Scientist: The target is epoxyqueuosine reductase QueH from Dehalococcoides mccartyi. The site is mainly a helix and the loop after it, and the binder is an antibody Fv.

Target sequence: MAPKLLLHGCCAHCTAYSFKYWQEQGFAVSVYWYNPNIHPFMEHQSRLEAMRKLSAEMGFELITEPSYHMAEYFKNVSANVDGRCRICFDMRLGQTAAYAAGHGYEYFSSSLFISPHQKHQDAVCSAEALAKETGVRFAYADLRKRYSDSRHITKPLDLYRQQYCGCVYSEYERFGKPNSPA

Starting design: VH: EVQLLESGGGLVQPGGSLRLSCAASGFTFSYYEMSWVRQAPGKGLEWVSSISSSGYTIYYADSVKGRFTISRDNSKNTLYLQMNSLRAEDTAVYYCARDRGFWSGYDFDYWGQGTTVTVSS VL: QAVLTQPASLSASPGASASLTCTLRSGINVGTYRIYWYQQKPGSPPQYLLRYKSDSDKQQGSGVPSRFSGSKDASANAGILLISGLQSEDEADYYCMIWYSDAYVFGGGTKLTVL

Backbone model:
């Protein structure tokens, strides 16, 4: 019987190859959507719709939380915006590990570990600490050099293409810079 | 066959330093957390420090924080413990232990034979 | 107050059973922890025996005889190592361990004498 792995899906474009990789390693993989860091709500919904389309195309189980939890994200982040990425990883990976512990998953991982744009070490540290606390095993692979393989899978599907990391802070960092001094 | 071989123990004066090494073989070292556990003469086991398989997450016992530094080199299959500001109460046999792994393994499922550290004038 | 408490010694006859206890400090619920057990013979490093959280979350160490088993006594807030069919080679020190508050914590150990 294949061991069960709960894969946190940060977005469809990162999940496509990450899912394939863990399936090829012999796991029964389910994808878990919990991303309170994606704003505004319509952006969250566009990314979730892309994930639902990917789920239908690749045939994986997609587990979604019914609540968005945006308010909790801001409560946790607002006092330390410069350090928000670790807080964000703790929230998303923590919910994933807790769900895994409560639903018979021996392993958890995340599609975060394929992304060349994430603070990789911080995400690994978060997941390692959560594995120790919950007793669920952290399935780790550094897949950053395989990101193009994930894009190869998703490109023919014409999925919604995100243009910033996810949060309004990252949206401003990319698009909101003043064009002229005040 | 899993093998763990500690080295670097010896006699040292209080306030001195030692660096312990643990050479690992018979398993994929980079898949496993690693730990140091010590045992003072005639006493029980005391956990010293742990390091995650990636090296990114590190834990220390309160008794050694600020004096000991755990590290690993996954390319050399070697675990290290740098011990500074040594005290008489650090006198013990120091064991290298394999901790939980990614694919398999359980906390402290394999132990080395130990290396003896003696701190005395 | 020690996090884990083990009796210092226990004696039992060959062929009998020994029940070694590992009691958690008041305020720490034994039900939520995986309890690890180790055997140490004089002059040797410890050896892993088994871990136990529940009947659905347990594991026997490689080569460890089935006469070694783990359980819990919730009313006593204790983990239990049961050794049945005691043999002279079972005479050893036995340690329990948990991960608690960002640290591994060992019990003080129990010396088992087989008479």
């Amino acid at each position: 019987m294949a061991p069960k792995l709960l894969l946190h899906g940060c977005c469809a474009h990162c999940t496509a190859y990450s899912f394939k990789y863990w399936q090829e390693q012999g796991f029964a993989v389910s994808v878990y959507w919990y991303n309170p860091n994606i704003h505004p709500f319509m952006e969250h919904q566009s990314r979730l719709e892309a994930m639902r389309k990917l789920s239908a195309e690749m045939g994986f189980e997609l587990i979604t939380e019914p609540s968005y939890h945006m308010a909790e994200y801001f409560k946790n982040v607002s006092a330390n915006v410069d350090g928000r990425c670790r807080i964000c990883f703790d929230m998303r990976l923590g919910q994933t590990a807790a769900y895994a512990a409560g639903h018979g998953y021996e392993y958890f991982s995340s599609s975060l570990f394929i992304s060349p744009h994430q603070k990789h070490q911080d995400a690994v540290c978060s997941a390692e600490a959560l594995a120790k606390e919950t007793g669920v095993r952290f399935a780790y692979a550094d897949l950053r050099k395989r990101y193009s393989d994930s894009r190869h899978i998703t490109k023919p599907l014409d999925l919604y293409r995100q243009q910033y990391c996810g949060c309004v802070y990252s949206e401003y960092e990319r698009f909101g810079k003043p064009n002229s001094p005040a | 066959e899993v093998q763990l071989l500690e080295s670097g123990g010896g006699l040292v004066q209080p306030g001195g330093s030692l660096r312990l090494s643990c050479a690992a073989s018979g398993f994929t070292f980079s898949y496993y957390e690693m730990s140091w556990v010590r045992q003072a003469p005639g006493k029980g086991l005391e956990w010293v420090s742990s390091i995650s398989s990636s090296g990114y997450t590190i834990y220390y016992a309160d008794s050694v924080k600020g004096r000991f530094t755990i590290s690993r080199d996954n390319s050399k299959n070697t675990l290290y413990l740098q011990m500074n500001s040594l005290r008489a109460e650090d006198t013990a046999v120091y064991y290298c232990a394999r901790d939980r792994g990614f694919w398999s393994g359980y906390d402290f499922d394999y132990w080395g034979q130990g290396t003896t550290v003696t701190v005395s004038s | 107050q020690a996090v884990l408490t083990q009796p210092a010694s226990l004696s039992a006859s060959p062929g009998a059973s020994a029940s070694l206890t590992c009691t958690l400090r008041s305020g720490i619920n034994v039900g939520t922890y995986r309890i690890y057990w180790y055997q140490q013979k004089p002059g040797s490093p410890p050896q892993y025996l088994l871990r136990y959280k529940s009947d659905s979350d347990k594991q026997q160490g490689s080569g460890v005889p089935s006469r070694f088993s783990g359980s819990k006594d919730a009313s006593a807030n204790a983990g239990i190592l049961l050794i049945s069919g005691l043999q002279s080679e079972d005479e050893a020190d036995y340690y329990c361990m948990i991960w608690y508050s960002d640290a591994y914590v060992f019990g003080g150990g129990t010396k088992l004498t087989v008479l």

Colleague: All structures and binding outcomes here are computer predictions, not measurements. Numbering runs sequentially along each chain, and binder residues are marked VH or VL. The starting design, our current lead, has no reliable predicted placement on the target.

Scientist: Characterise the binding outcome of VH Y31A/S53Y.

Colleague: Predicted binding is unchanged and still poor. CDR-H1 loses an aromatic ring and CDR-H2 gains one, but no dependable pose emerges. Neither mutation is kept.

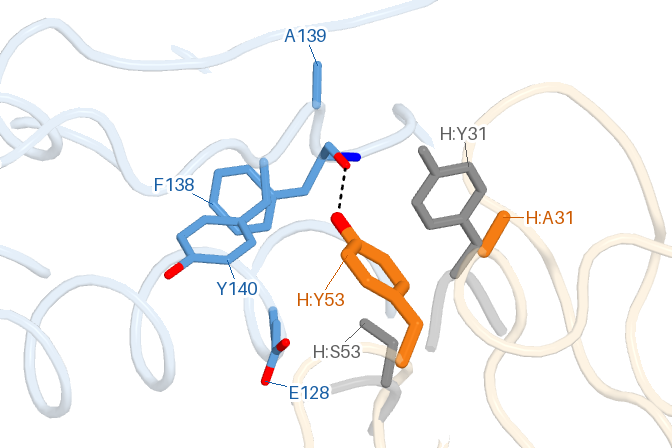
VH Y31A/S53Y, with old side chains in gray, new ones in orange, and target E128, F138, A139 and Y140 in blue. Only one of the repeated predictions is pictured each time, with dashes for its possible hydrogen bonds; the text counts only contacts that most of the models share.

Scientist: With VH S54Y/Y59Q and VL R34I/Y104Q, does the binder become less sticky?

Colleague: No, it is predicted to stick just as poorly. CDR-H2 gains one tyrosine and loses another, CDR-L1 loses a positive charge, and CDR-L3 trades a ring for an amide. The placement remains uncertain, so the current lead stays.

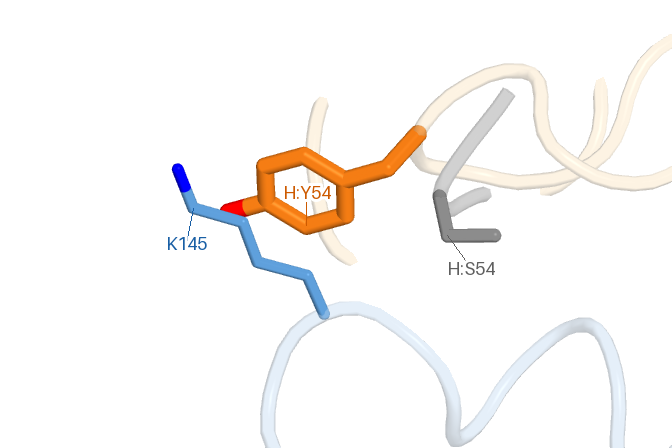
VH S54Y near target K145, with the old binder laid onto the new pose.

Scientist: Tell me whether VH Y31K affects binding.

Colleague: It doesn't appear to in the predictions. A flexible, positive side chain replaces the CDR-H1 ring without settling the antibody anywhere, and it is dropped.

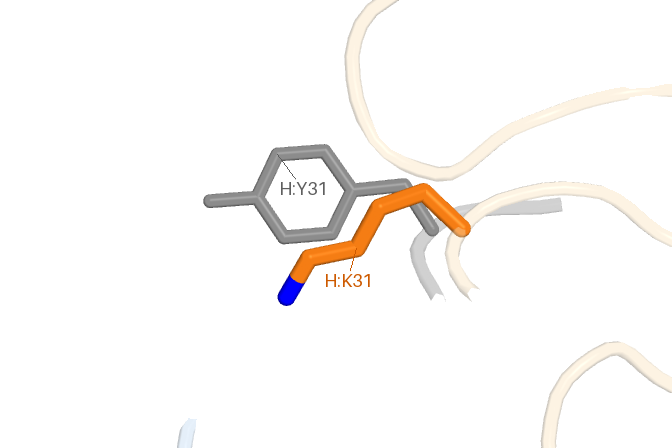
VH Y31K, with no target residue close enough to draw.

Scientist: Does VH Y31K/S50D/F102Y weaken or strengthen the grip?

Colleague: Neither, the modelled grip stays poor. Adding an acid in CDR-H2 and a hydroxyl in CDR-H3 alongside that lysine yields no trustworthy contacts. We keep the starting design.

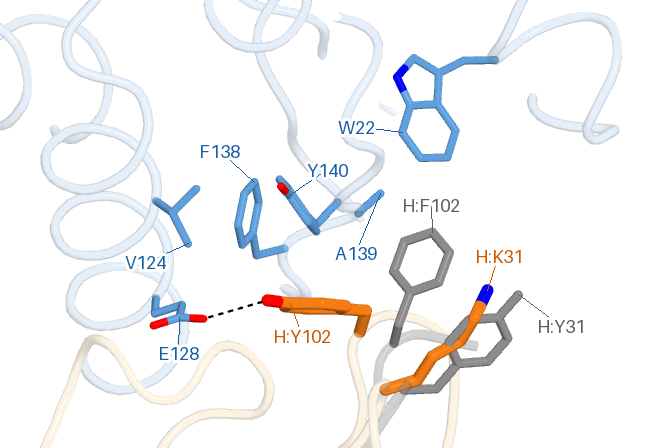
VH Y31K/F102Y with target W22, V124, E128 and F138 to Y140.

Scientist: Is the interaction likely to be reinforced by VH Y56L and VL W99E?

Colleague: No, it is expected to stay as it is. Two aromatics give way to a smaller hydrophobic residue in CDR-H2 and an acid in CDR-L3. The pose is still unresolved, and neither carries forward.

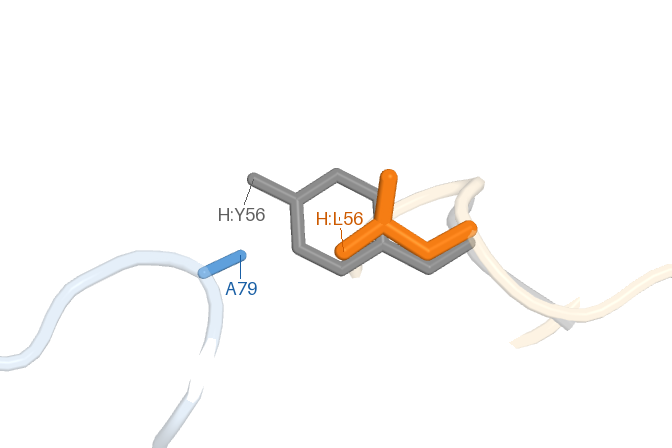
VH Y56L near target A79, with the old binder laid onto the new pose.

Scientist: How would you characterise VH Y31A/S50D/F102L with VL D102K?

Colleague: Greatly improved predicted binding, making this mutant the current lead. A defined pose appears, in which VH D50 forms a salt bridge with target K132. VH L102 in CDR-H3 grazes target Y107, R137 and F138, while VH A31 and VL K102, in CDR-L3, make no stable contact. The charge pair plausibly helps, but VH S50D also appears in an earlier mutant that gains nothing, so the credit belongs to the combination.

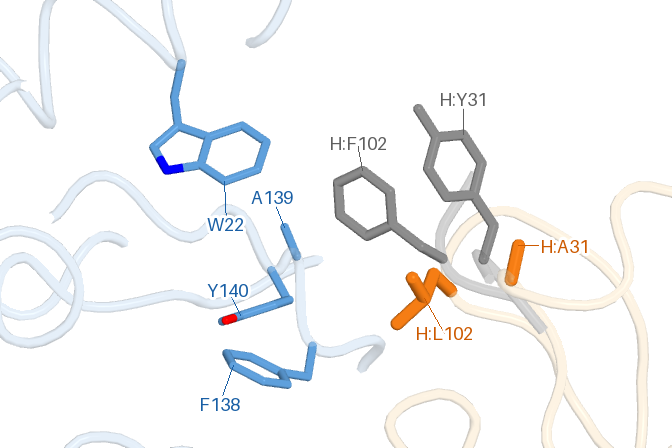
VH Y31A/F102L with target W22, F138, A139 and Y140.

Scientist: Does VH S53Y with VL K53R make the binder less sticky?

Colleague: Yes, far less sticky by prediction, so both are dropped. VH S53 only brushes target E128, whereas the tyrosine lies against E128, F138 and Y140. In CDR-L2, VL R53 skims target A101, where the lysine has no steady partner. The ring may crowd E128, though the two mutations aren't separated.

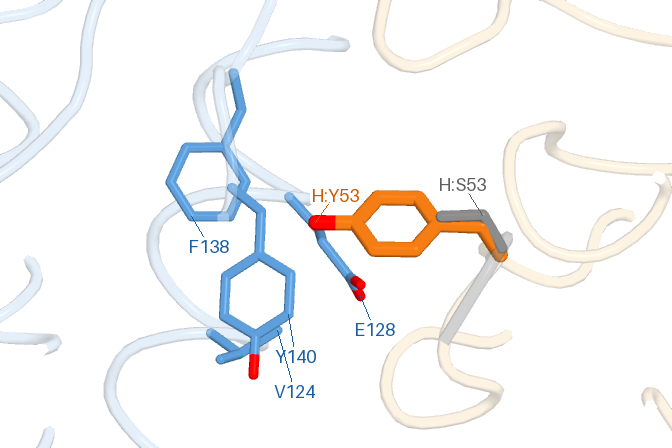
VH S53Y with target V124, E128, F138 and Y140.

Scientist: Tell me whether VH A31D/Y56W with VL K102S affects binding.

Colleague: It seems to: predicted binding improves, and this becomes the current lead. VH Y56 rests against target Q121 and V124, and the broader tryptophan reaches H120 as well. VH 31 and VL 102 have no lasting contacts before or after, but both mutations make the binder more negative. Wider helix coverage, charge or both could contribute.

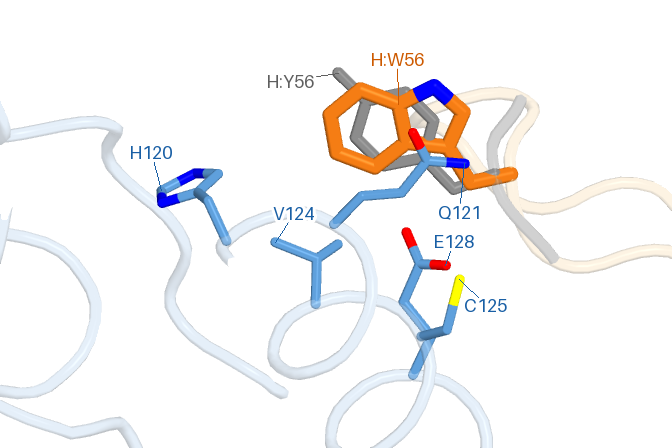
VH Y56W with target H120, Q121, V124, C125 and E128.

Scientist: Does VH D31A/S53N with VL S102K weaken or strengthen the grip?

Colleague: It weakens the predicted grip, so the current lead stands. VH N53 brushes target E128 just as the serine does, VH 31 still has no partner, and VL K102 now grazes target E133. These small contact changes don't explain the loss.

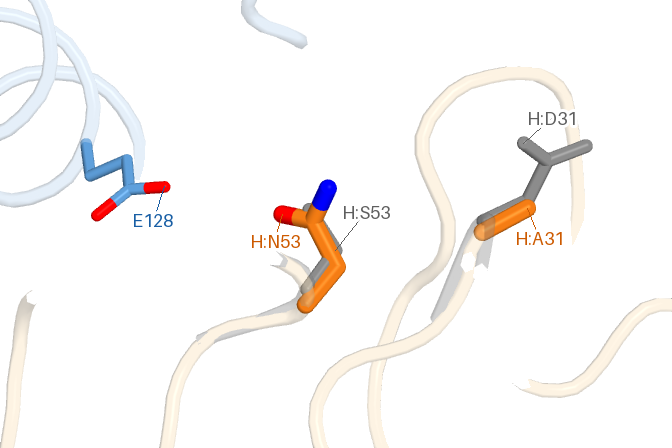
VH D31A/S53N with target E128.

Scientist: Is VH D31H with VL S102K likely to reinforce the interaction?

Colleague: No, it is predicted to undermine it slightly, and neither is kept. Neither position holds a steady contact before or after. Removing an acid and adding a base might act through longer-range electrostatics.

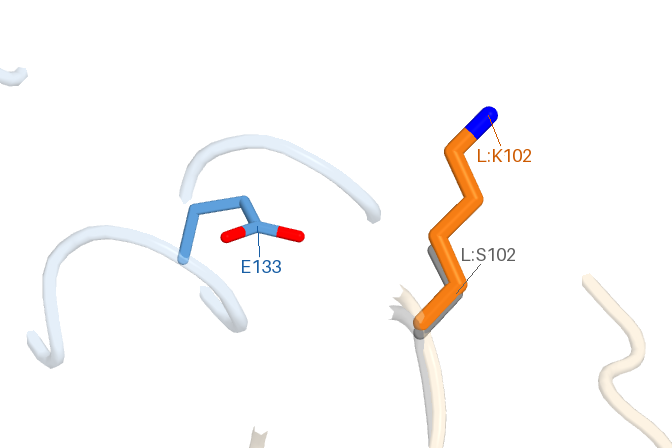
VL S102K with target E133.

Scientist: Characterise the outcome of VH D31K with VL S102K.

Colleague: Impaired predicted binding, so the current lead stays. Neither lysine engages the target steadily, but in CDR-H3, VH W103 loses its packing against target A139. This mutant differs from the previous one only at VH 31, suggesting that lysine suits that position less than histidine, perhaps through an indirect effect of its charge.

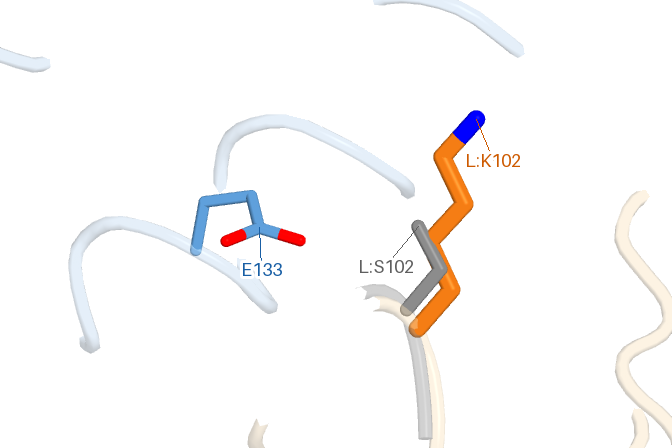
VL S102K shown beside target E133.

Scientist: With VH D31A/S53Y and VL S102K, does the binder become less sticky?

Colleague: Yes, it is modelled as less sticky, and the mutant is set aside. VH Y53 presses against target E128, which the serine only skims. VL K102 gains a glancing contact with target E133, and VH A31 has no partner. Again, extra bulk at VH 53 comes with a loss, although the accompanying mutations could account for it.

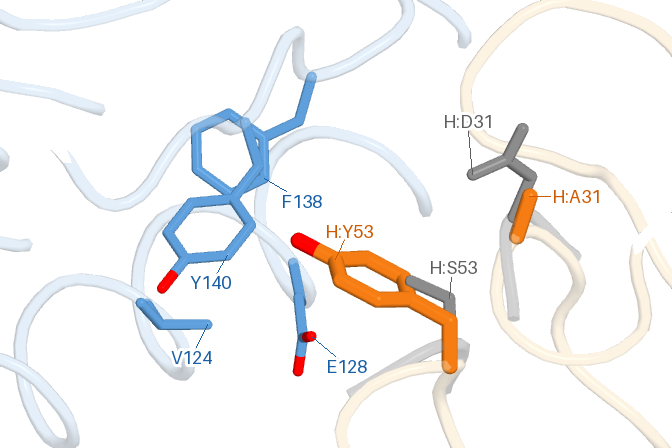
VH D31A/S53Y with target V124, E128, F138 and Y140.

Scientist: Does VH S54T with VL T32K affect binding?

Colleague: It doesn't appear to: predicted binding is about the same, so neither is adopted. Threonine preserves the serine's hydrogen bond to target E128 and, with its extra methyl group, adds packing against Y140. VL 32 in CDR-L1 makes no stable contact either way.

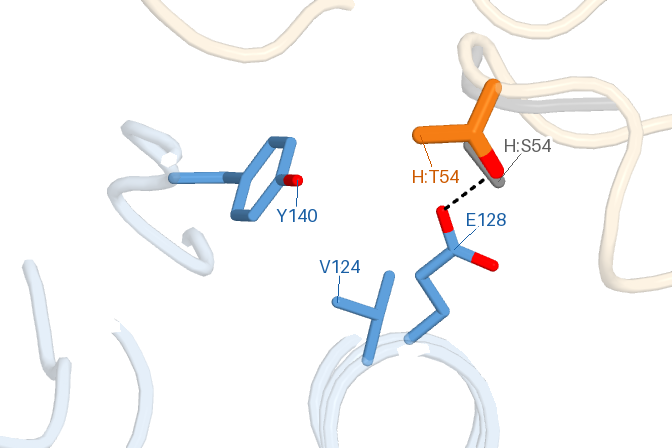
VH S54T with target V124, E128 and Y140.

Scientist: Does VH S54T/Y106E/D107E with VL D57N weaken or strengthen the grip?

Colleague: It strengthens the predicted grip, and all four enter the current lead. In CDR-H3, VH Y106 hardly reaches target R137, whereas the glutamate forms a salt bridge with it. VH T54 again keeps the bond to target E128 and meets Y140. VH 107 and VL 57, in CDR-L2, remain without steady partners.

Meanwhile, VH R100 leaves the like-charged target K132 to lie against G135 and hydrogen-bond to its backbone, though it now sits near another positive residue, target R137. Since VH S54T brings no evident gain in the previous mutant, the salt bridge and this rearrangement are plausible causes, but neither is isolated.

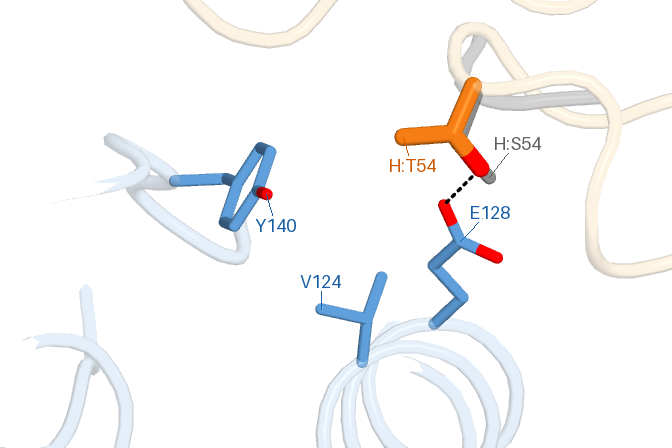
VH S54T shown beside target V124, E128 and Y140.

Scientist: Is the interaction likely to be reinforced by VH D50V/T57H?

Colleague: No, it is predicted to be severely undermined, and the mutant is rejected. In the current lead, VH D50 pairs with target K132, while VH T57 packs against and hydrogen-bonds to target E128. After these CDR-H2 mutations, no reliable pose remains. Valine cannot balance the lysine's charge, and histidine may fit poorly where threonine's small hydroxyl sits. Either could be responsible.

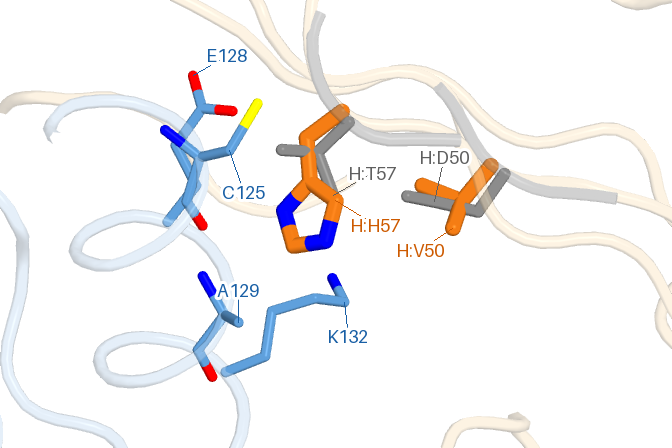
VH D50V/T57H with target C125, E128, A129 and K132.

Scientist: Which design is best overall?

Colleague: The one carrying VH Y31D/S50D/S54T/Y56W/F102L/Y106E/D107E and VL D57N/D102S. It has a confidently modelled interface and is predicted to bind far better than the start.

Its sequence is: VH: EVQLLESGGGLVQPGGSLRLSCAASGFTFSDYEMSWVRQAPGKGLEWVSDISSTGWTIYYADSVKGRFTISRDNSKNTLYLQMNSLRAEDTAVYYCARDRGLWSGEEFDYWGQGTTVTVSS VL: QAVLTQPASLSASPGASASLTCTLRSGINVGTYRIYWYQQKPGSPPQYLLRYKSDSNKQQGSGVPSRFSGSKDASANAGILLISGLQSEDEADYYCMIWYSSAYVFGGGTKLTVL

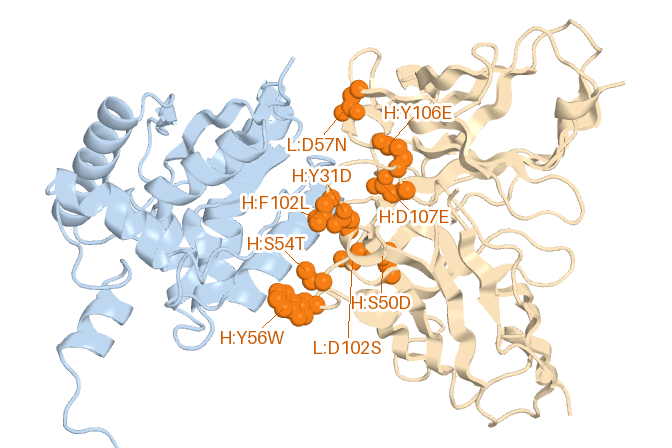
The final complex, with the target in pale blue, the binder in pale orange, and side chains that differ from the start as orange spheres.

Scientist: What does this target want from a binder?

Colleague: The predictions favor surrounding target K132 with acids, VH E33, D50 and D99, and with aromatics, VH Y59 and VL W99 and Y104. Target E128 takes hydrogen bonds from small hydroxyl residues, VH S52, T54 and T57. Target R137 pairs with an acid at VH 106 and bonds to the CDR-H3 backbone, while VL R34 bonds to the target backbone from K132 to T134.

Large rings cover two further patches: VH W56 on target H120, Q121 and V124, and VH W103 on target W22, F27, Y107 and A139.

The predictions also favor keeping VH 53 small. They argue against replacing VH D50 and T57 together, and against losing VH D31 while placing lysine at VL 102. These preferences come from combined mutations, so each position's share remains uncertain.